Interviewer: The target is a PD(D/E)XK endonuclease domain-containing protein from Prokaryotic dsDNA virus sp.

Target sequence: MNQQKKSQQRLSNLKVGHAGEHFTCYTAMMQGFDAHRVSGQRMFDVIIEDLGTLYKVQVKTSRYRDSGKNLSFSLIRRSMDYQLKKSVDHQYKKRDVDLYAFVSPEYEKVAFISSQDIVNKYKINLSKEDFNKYTLKDALNNIKKTIL

Starting minibinder: GYTLDLEEDYDYDEDDNLQVLQLTFRLFDPDDEVLAKLTITFDFFYDENGNLVAVVIMVEFWRRQ

The two are predicted to dock like this:
């Protein structure tokens, strides 16, 4: 790849991630939802409001494509809790996110998927068509269908 | 209990070389509020032959006061 493209790749990964968060907010607001970046250091990066309910969103931005044109997003998370004897029911935890926003800078699109729909995955591959399929409204509707 | 979470993020270039590795550690208190966050970001640079020629490491630490 040429030198100009490599120079562009020297942008801090932190800035690329922040750009994805802003674009997620823009995308949601253009669809009529309130959205805000979170300044804290929590698991979620954005809060989206719909009809008085706040949804916690984690943003993942990827520039990687495998040889088949799919964008790949890492979902690998590991946890250690010294006090696992505080057994939990299947209740939602405060730190859990409600949905993921997968951002493609190249396609200039965001795919929204509820966290419950990608349980136990450590990676998700999204085609260009998937970015038209996984809408914010559908993701929110899927969350609302969940029996809590 | 206190919980330590680790999030791993991999980003590859179009030649399947690892371009970015980001490790995010979060320490949560018993109320699931974050006490500290450590982010380590590795940017990998390759020459035209695919040899690794540089690694840039960025470390960001945040702690609740």
């Amino acid at each position: 790849m040429n030198q100009q493209k490599k120079s562009q790749q020297r942008l801090s990964n932190l800035k690329v991630g922040h750009a994805g968060e802003h674009f997620t907010c823009y995308t949601a607001m253009m669809q009529g939802f309130d959205a805000h970046r979170v300044s804290g250091q929590r698991m979620f990066d954005v809060i989206i409001e719909d009809l008085g309910t706040l949804y916690k969103v984690q943003v993942k931005t990827s520039r990687y494509r495998d040889s088949g044109k799919n964008l790949s997003f890492s979902l690998i998370r590991r946890s250690m809790d010294y006090q696992l004897k505080k057994s939990v029911d299947h209740q939602y935890k405060k730190r859990d996110v409600d949905l993921y926003a997968f951002v493609s800078p190249e396609y200039e699109k965001v795919a929204f998927i509820s966290s419950q729909d990608i349980v136990n995955k450590y990676k998700i591959n999204l085609s260009k068509e998937d970015f038209n399929k996984y809408t914010l409204k559908d993701a929110l509707n899927n969350i609302k269908k969940t029996i809590l | 209990g206190y919980t330590l979470d680790l999030e791993e993020d991999y980003d590859y270039d179009e030649d399947d070389n690892l371009q970015v590795l980001q490790l995010t550690f979060r320490l949560f208190d018993p109320d699931d509020e974050v006490l500290a966050k450590l982010t380590i970001t590795f940017d990998f640079f390759y020459d035209e032959n695919g040899n690794l020629v540089a690694v840039v490491i960025m470390v960001e630490f945040w702690r609740r006061q």

Designer: All structures and outcomes here are computed predictions, and real binding may differ.

Interviewer: What does Glu8Pro do in the binder's first strand?

Designer: It is predicted to bind worse, and the model cannot place it reliably. Glu8 makes backbone hydrogen bonds to target Ser74 and Ile76, packs against Ile76 and forms a salt bridge with Arg78. Proline lacks a backbone NH, so it probably disrupts the pairing between binder and target strands.

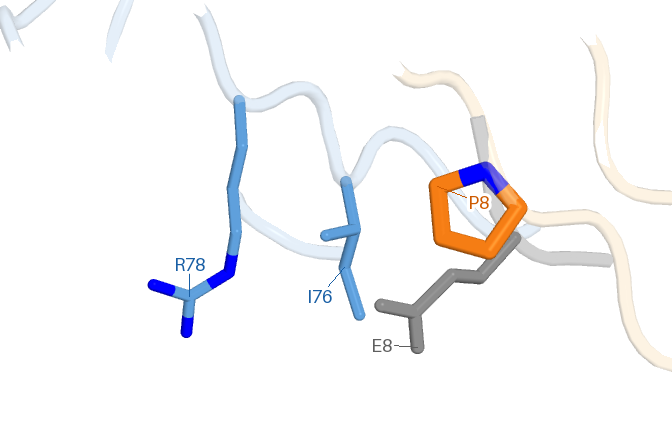
Glu8Pro beside target Ile76 and Arg78, with the old side chain gray, the new one orange and target residues blue. Each close-up shows one of several predicted models, with close polar atoms joined by dashes; the text counts only contacts that most of the models share.

Interviewer: And Phe45Trp, in the third strand?

Designer: Predicted binding is about the same. Phe45 rests on target Arg10, and the larger ring also reaches Ser7, apparently without benefit. We keep the parent, the best design so far.

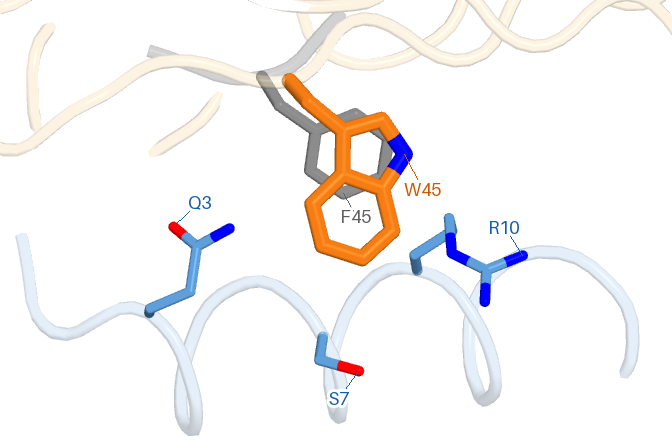
Phe45Trp with target Gln3, Ser7 and Arg10.

Interviewer: What about Glu8Phe?

Designer: This candidate is predicted to bind much like the parent, which stays. Phenylalanine loses the salt bridge to target Arg78 but retains the backbone bonds and packing on Ile76. Together with the proline result, that suggests backbone pairing matters more here than charge.

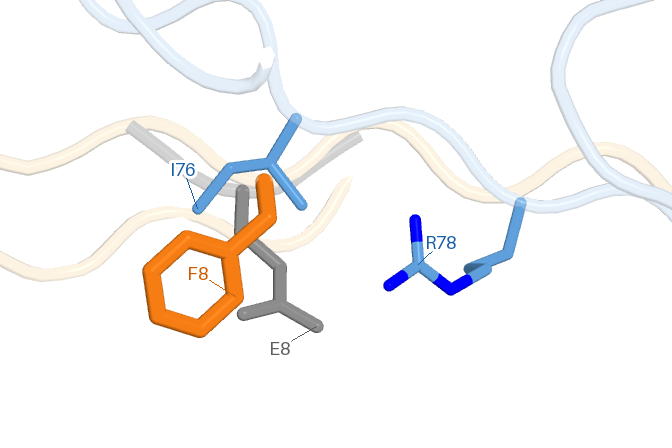
Glu8Phe with target Ile76 and Arg78.

Interviewer: How does Leu6Lys fare, on that same strand?

Designer: Predicted binding hardly moves, so the parent stays. Either residue pairs with target Arg78 through its backbone. Binder Glu8 loses its salt bridge to that arginine, which again seems dispensable.

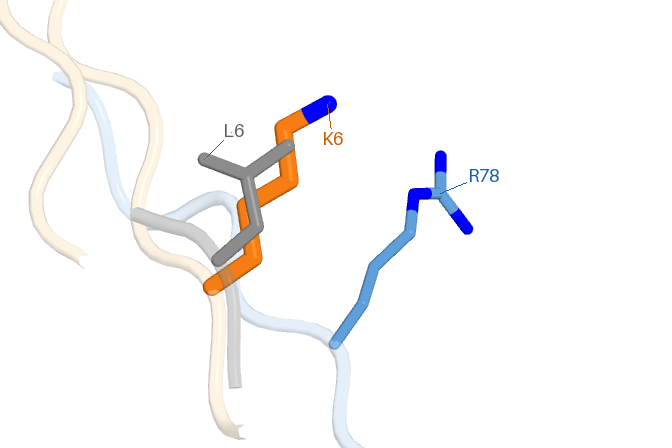
Leu6Lys with target Arg78.

Interviewer: What if a loop charge is reversed, with Glu33Arg?

Designer: No real difference in binding is predicted, and the change is dropped. The salt bridges to target Arg42 and Lys94 disappear, as do binder Arg26's contacts with Gln41 and Arg42. New contacts may compensate, including a salt bridge from binder Asp13 to target Lys6.

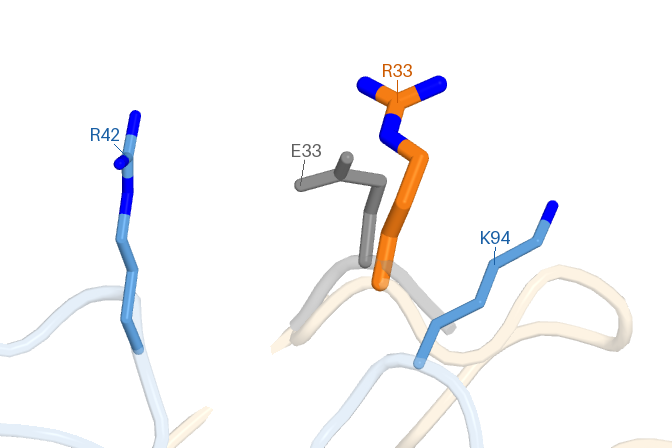
Glu33Arg with target Arg42 and Lys94.

Interviewer: What happens with Tyr10Ile, Glu14Val and Phe28Gln together?

Designer: The candidate is predicted to bind worse, with no dependable placement. In the parent, Tyr10 packs on target Ile76, Phe28 lies against target Met43 and Arg95, and loop residue Glu14 has no lasting contact. Losing aromatic packing could be responsible, but the changes cannot be separated.

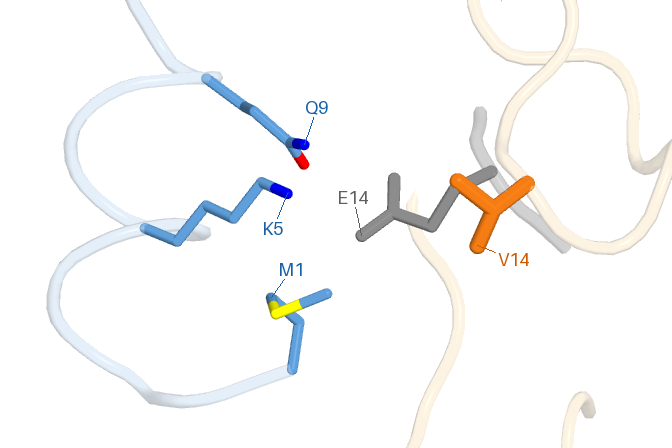
Glu14Val laid onto the parent's pose, with target Met1, Lys5 and Gln9.

Interviewer: And Asp31Glu, in a loop?

Designer: Its predicted binding matches the parent's, so it is not kept. Both acidic side chains only graze target Lys94.

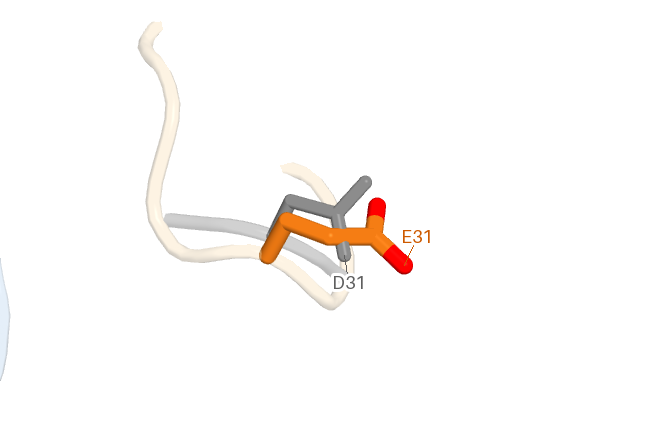
Asp31Glu, with no target residue close enough to draw.

Interviewer: What does Met58Asp do in the fourth strand?

Designer: It is predicted to bind far better and becomes the parent. Methionine has no steady target contact, whereas aspartate hydrogen-bonds to target Ser12 and packs on Leu14. A short polar side chain seems to anchor this part of the sheet. The first strand adjusts too: binder Tyr10 takes over from Glu8 in bonding to target Ser74, and binder Asp11 bonds to Ser62.

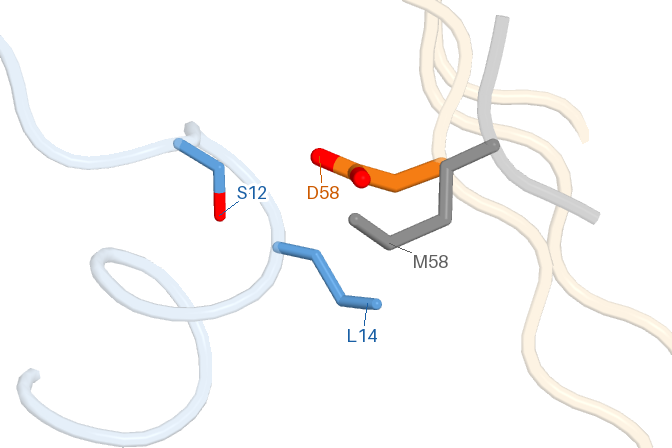
Met58Asp with target Ser12 and Leu14.

Interviewer: How about Arg63Pro, near the binder's end?

Designer: The prediction is for essentially unchanged binding, and the parent stays. Neither residue holds a target contact, and this loop presumably tolerates proline because it needs no strand pairing.

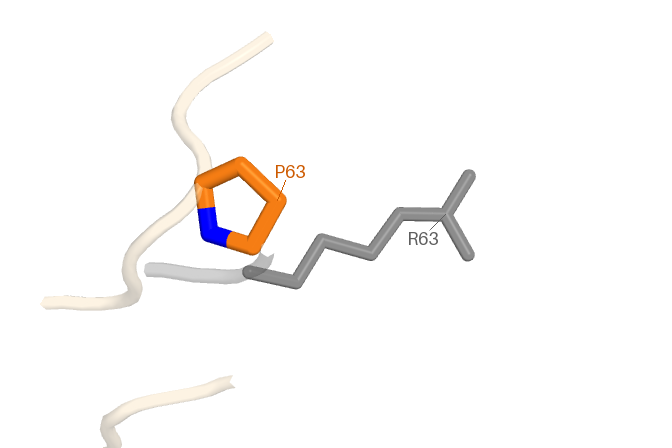
Arg63Pro, with no target residue near enough to show.

Interviewer: And Phe28Tyr, in the second strand?

Designer: That is predicted to bind far worse, and no convincing complex emerges. Phe28 packs against target Met43 and Arg95, and tyrosine adds only a hydroxyl. The site may lack room or a partner for a polar group, which would also fit the earlier candidate carrying glutamine here.

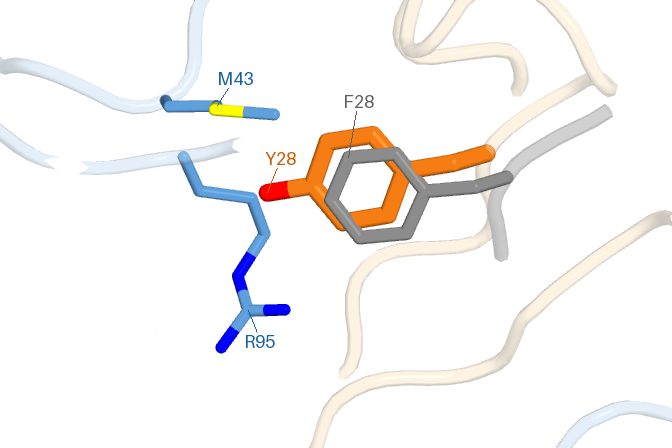
Phe28Tyr with target Met43 and Arg95.

Interviewer: What comes of combining Asp5Glu, Asp11Phe and Lys37Gln?

Designer: Far worse binding is predicted, again with an uncertain position on the target. The parent's Asp5 forms a salt bridge with target Arg77, Asp11 hydrogen-bonds to Ser62 and the Arg63 backbone, and Lys37 just brushes Asp45. Phenylalanine cannot supply those side-chain hydrogen bonds, a plausible cause, though the other changes may contribute.

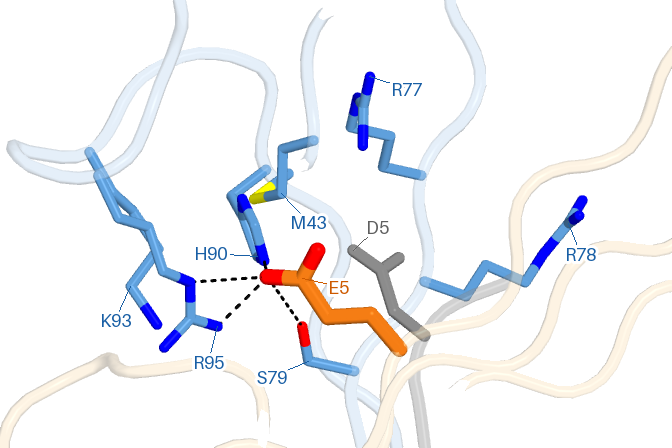
Asp5Glu with nearby target residues including Arg77, Ser79 and Arg95.

Interviewer: And Arg26Trp, Phe45Thr and Arg63Pro together?

Designer: This candidate is predicted to bind better, and all three changes carry forward. Like the arginine, Trp26 bonds to target Arg42's backbone and packs on Met43, though it no longer packs on Arg42. Removing a positive charge beside that arginine may help. Thr45 only skims target Arg10, as Phe45 does in the parent, and Pro63 makes no steady contact. Proline alone is neutral, which points toward the other changes without singling out either.

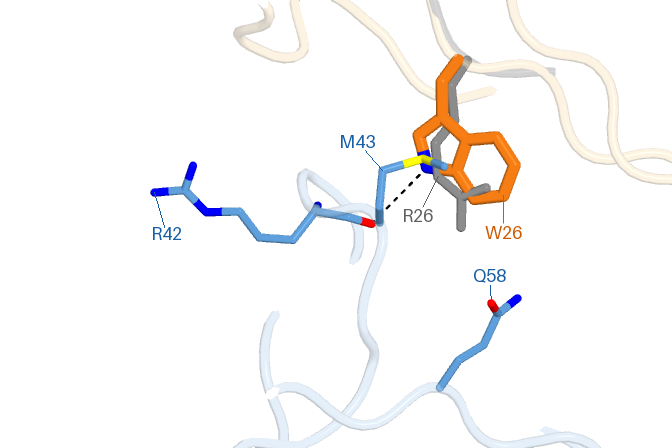
Arg26Trp with target Arg42, Met43 and Gln58.

Interviewer: What about Glu60Leu, in the fourth strand?

Designer: It is predicted to bind worse, so the parent stays. Glu60 hydrogen-bonds to target His18 and packs on Leu14, while leucine does neither. Binder Thr41 and Asp43 also lose contacts with target Asn13, so the glutamate may help seat the sheet against this helix.

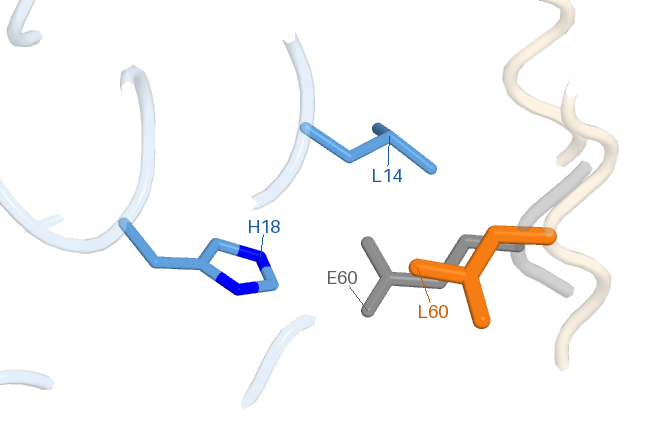
Glu60Leu with target Leu14 and His18.

Interviewer: How do Thr3Arg, Asp11Tyr and Glu14Asp fare together?

Designer: They are predicted to bind far worse. Thr3 packs on target Met80 and Asp81 and bonds to Arg95, while its replacement brings positive charge near Arg77. Tyr11 rests on target Arg63, giving up the bond to Ser62 and packing on Tyr64. Glu14 by now has a backbone bond to target Arg65 and salt bridges to Arg65 and Lys69. The shorter Asp14 loses these, bonding to Ser67 but sitting near the negative Asp66. Repulsion and lost bonds could both contribute, and no single change can be blamed.

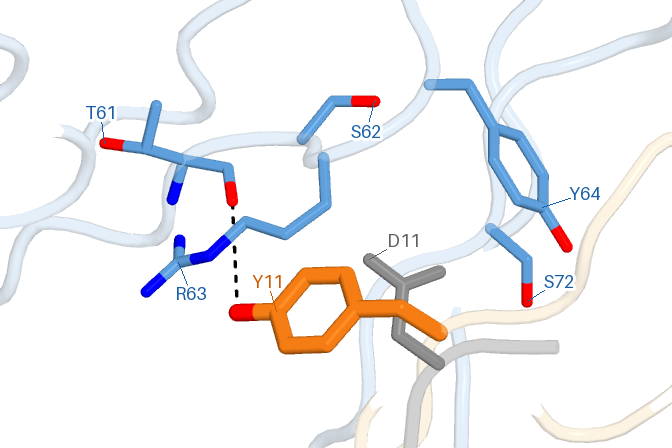
Asp11Tyr with target Thr61, Ser62, Arg63, Tyr64 and Ser72.

Interviewer: What does Glu7Gln do in the first strand?

Designer: It is predicted to bind better and becomes the parent. Glutamine preserves the hydrogen bond to target Gln58 but gives up the salt bridge to Lys60. Elsewhere, binder Lys37 gains a salt bridge to target Asp45, and binder Pro63 settles against Gln41. A neutral amide may be easier to bury here, though the contacts alone do not establish why.

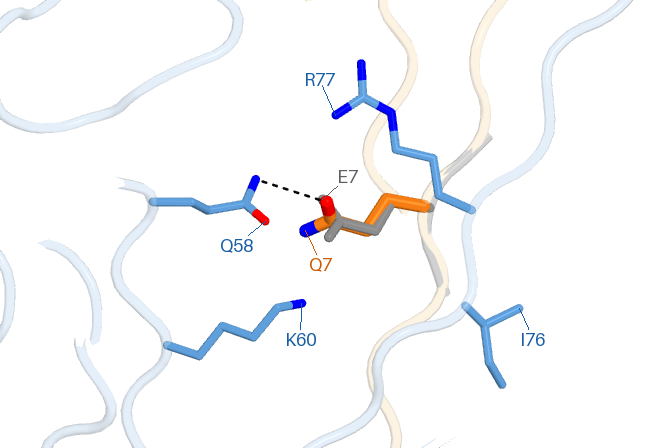
Glu7Gln with target Gln58, Lys60, Ile76 and Arg77.

Interviewer: And Leu6Tyr?

Designer: Predicted binding is worse, so it is not kept. Tyrosine retains the backbone bond to target Arg78 and adds packing against it. However, binder Glu8 loses its Ile76 packing and Arg78 salt bridge, and the backbone bond to target Ser74 shifts from Tyr10 back to Glu8. Lysine here costs that salt bridge harmlessly, so the likelier problem is the bulky ring disturbing the strand's fit.

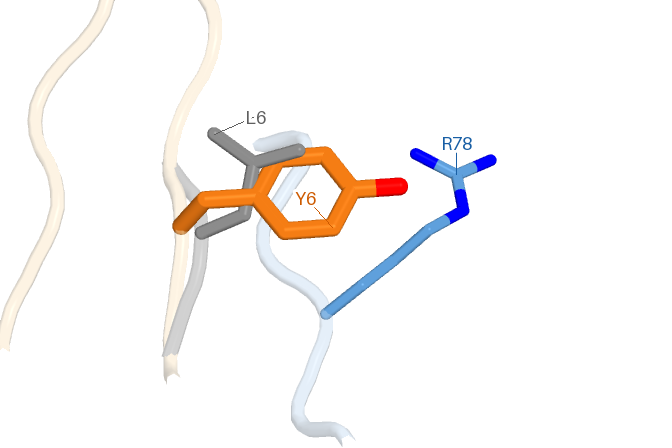
Leu6Tyr with target Arg78.

Interviewer: Which design is best overall?

Designer: The one carrying Glu7Gln, Arg26Trp, Phe45Thr, Met58Asp and Arg63Pro. It is predicted to bind far better than the start, with a confidently modelled interface.

Final sequence: GYTLDLQEDYDYDEDDNLQVLQLTFWLFDPDDEVLAKLTITFDFTYDENGNLVAVVIDVEFWPRQ

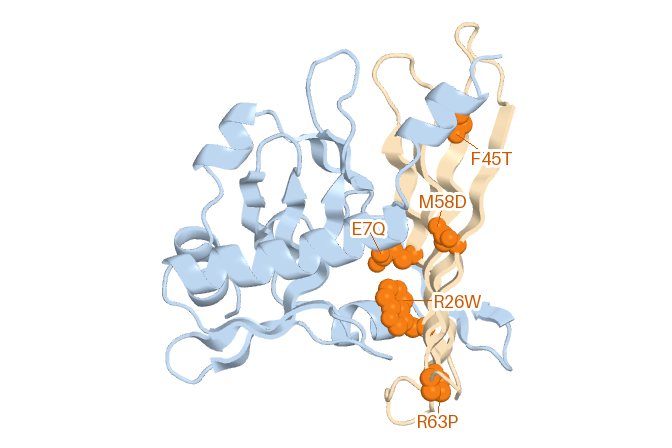
The final complex, with the target pale blue, the binder pale orange and side chains that differ from the start as orange spheres.

Interviewer: What does this target want from a binder?

Designer: The predictions favor an unbroken first strand, with binder residues 2, 4, 6, 8 and 10 making backbone bonds along the target from Tyr82 to Ser74. Position 8 accepts glutamate or phenylalanine, and position 6 leucine or lysine. Position 7 prefers a neutral amide facing target Gln58. Binder Thr3, Asp5, Asp11 and Glu14 supply polar contacts that look worth keeping, although they are only changed in groups.

Across the sheet, the predictions favor polar, acidic side chains at 58 and 60, reaching target Ser12 and His18. They also favor phenylalanine at 28 against target Met43 and Arg95, with tryptophan at 26 fitting alongside. Binder positions 31, 33, 45 and 63 appear tolerant.

They argue against proline in the pairing strand, tyrosine at 6 or 28, and greasy side chains at 58 or 60. Less certainly, they disfavor aromatic rings at 11 and arginine at 3, near the target's own arginines.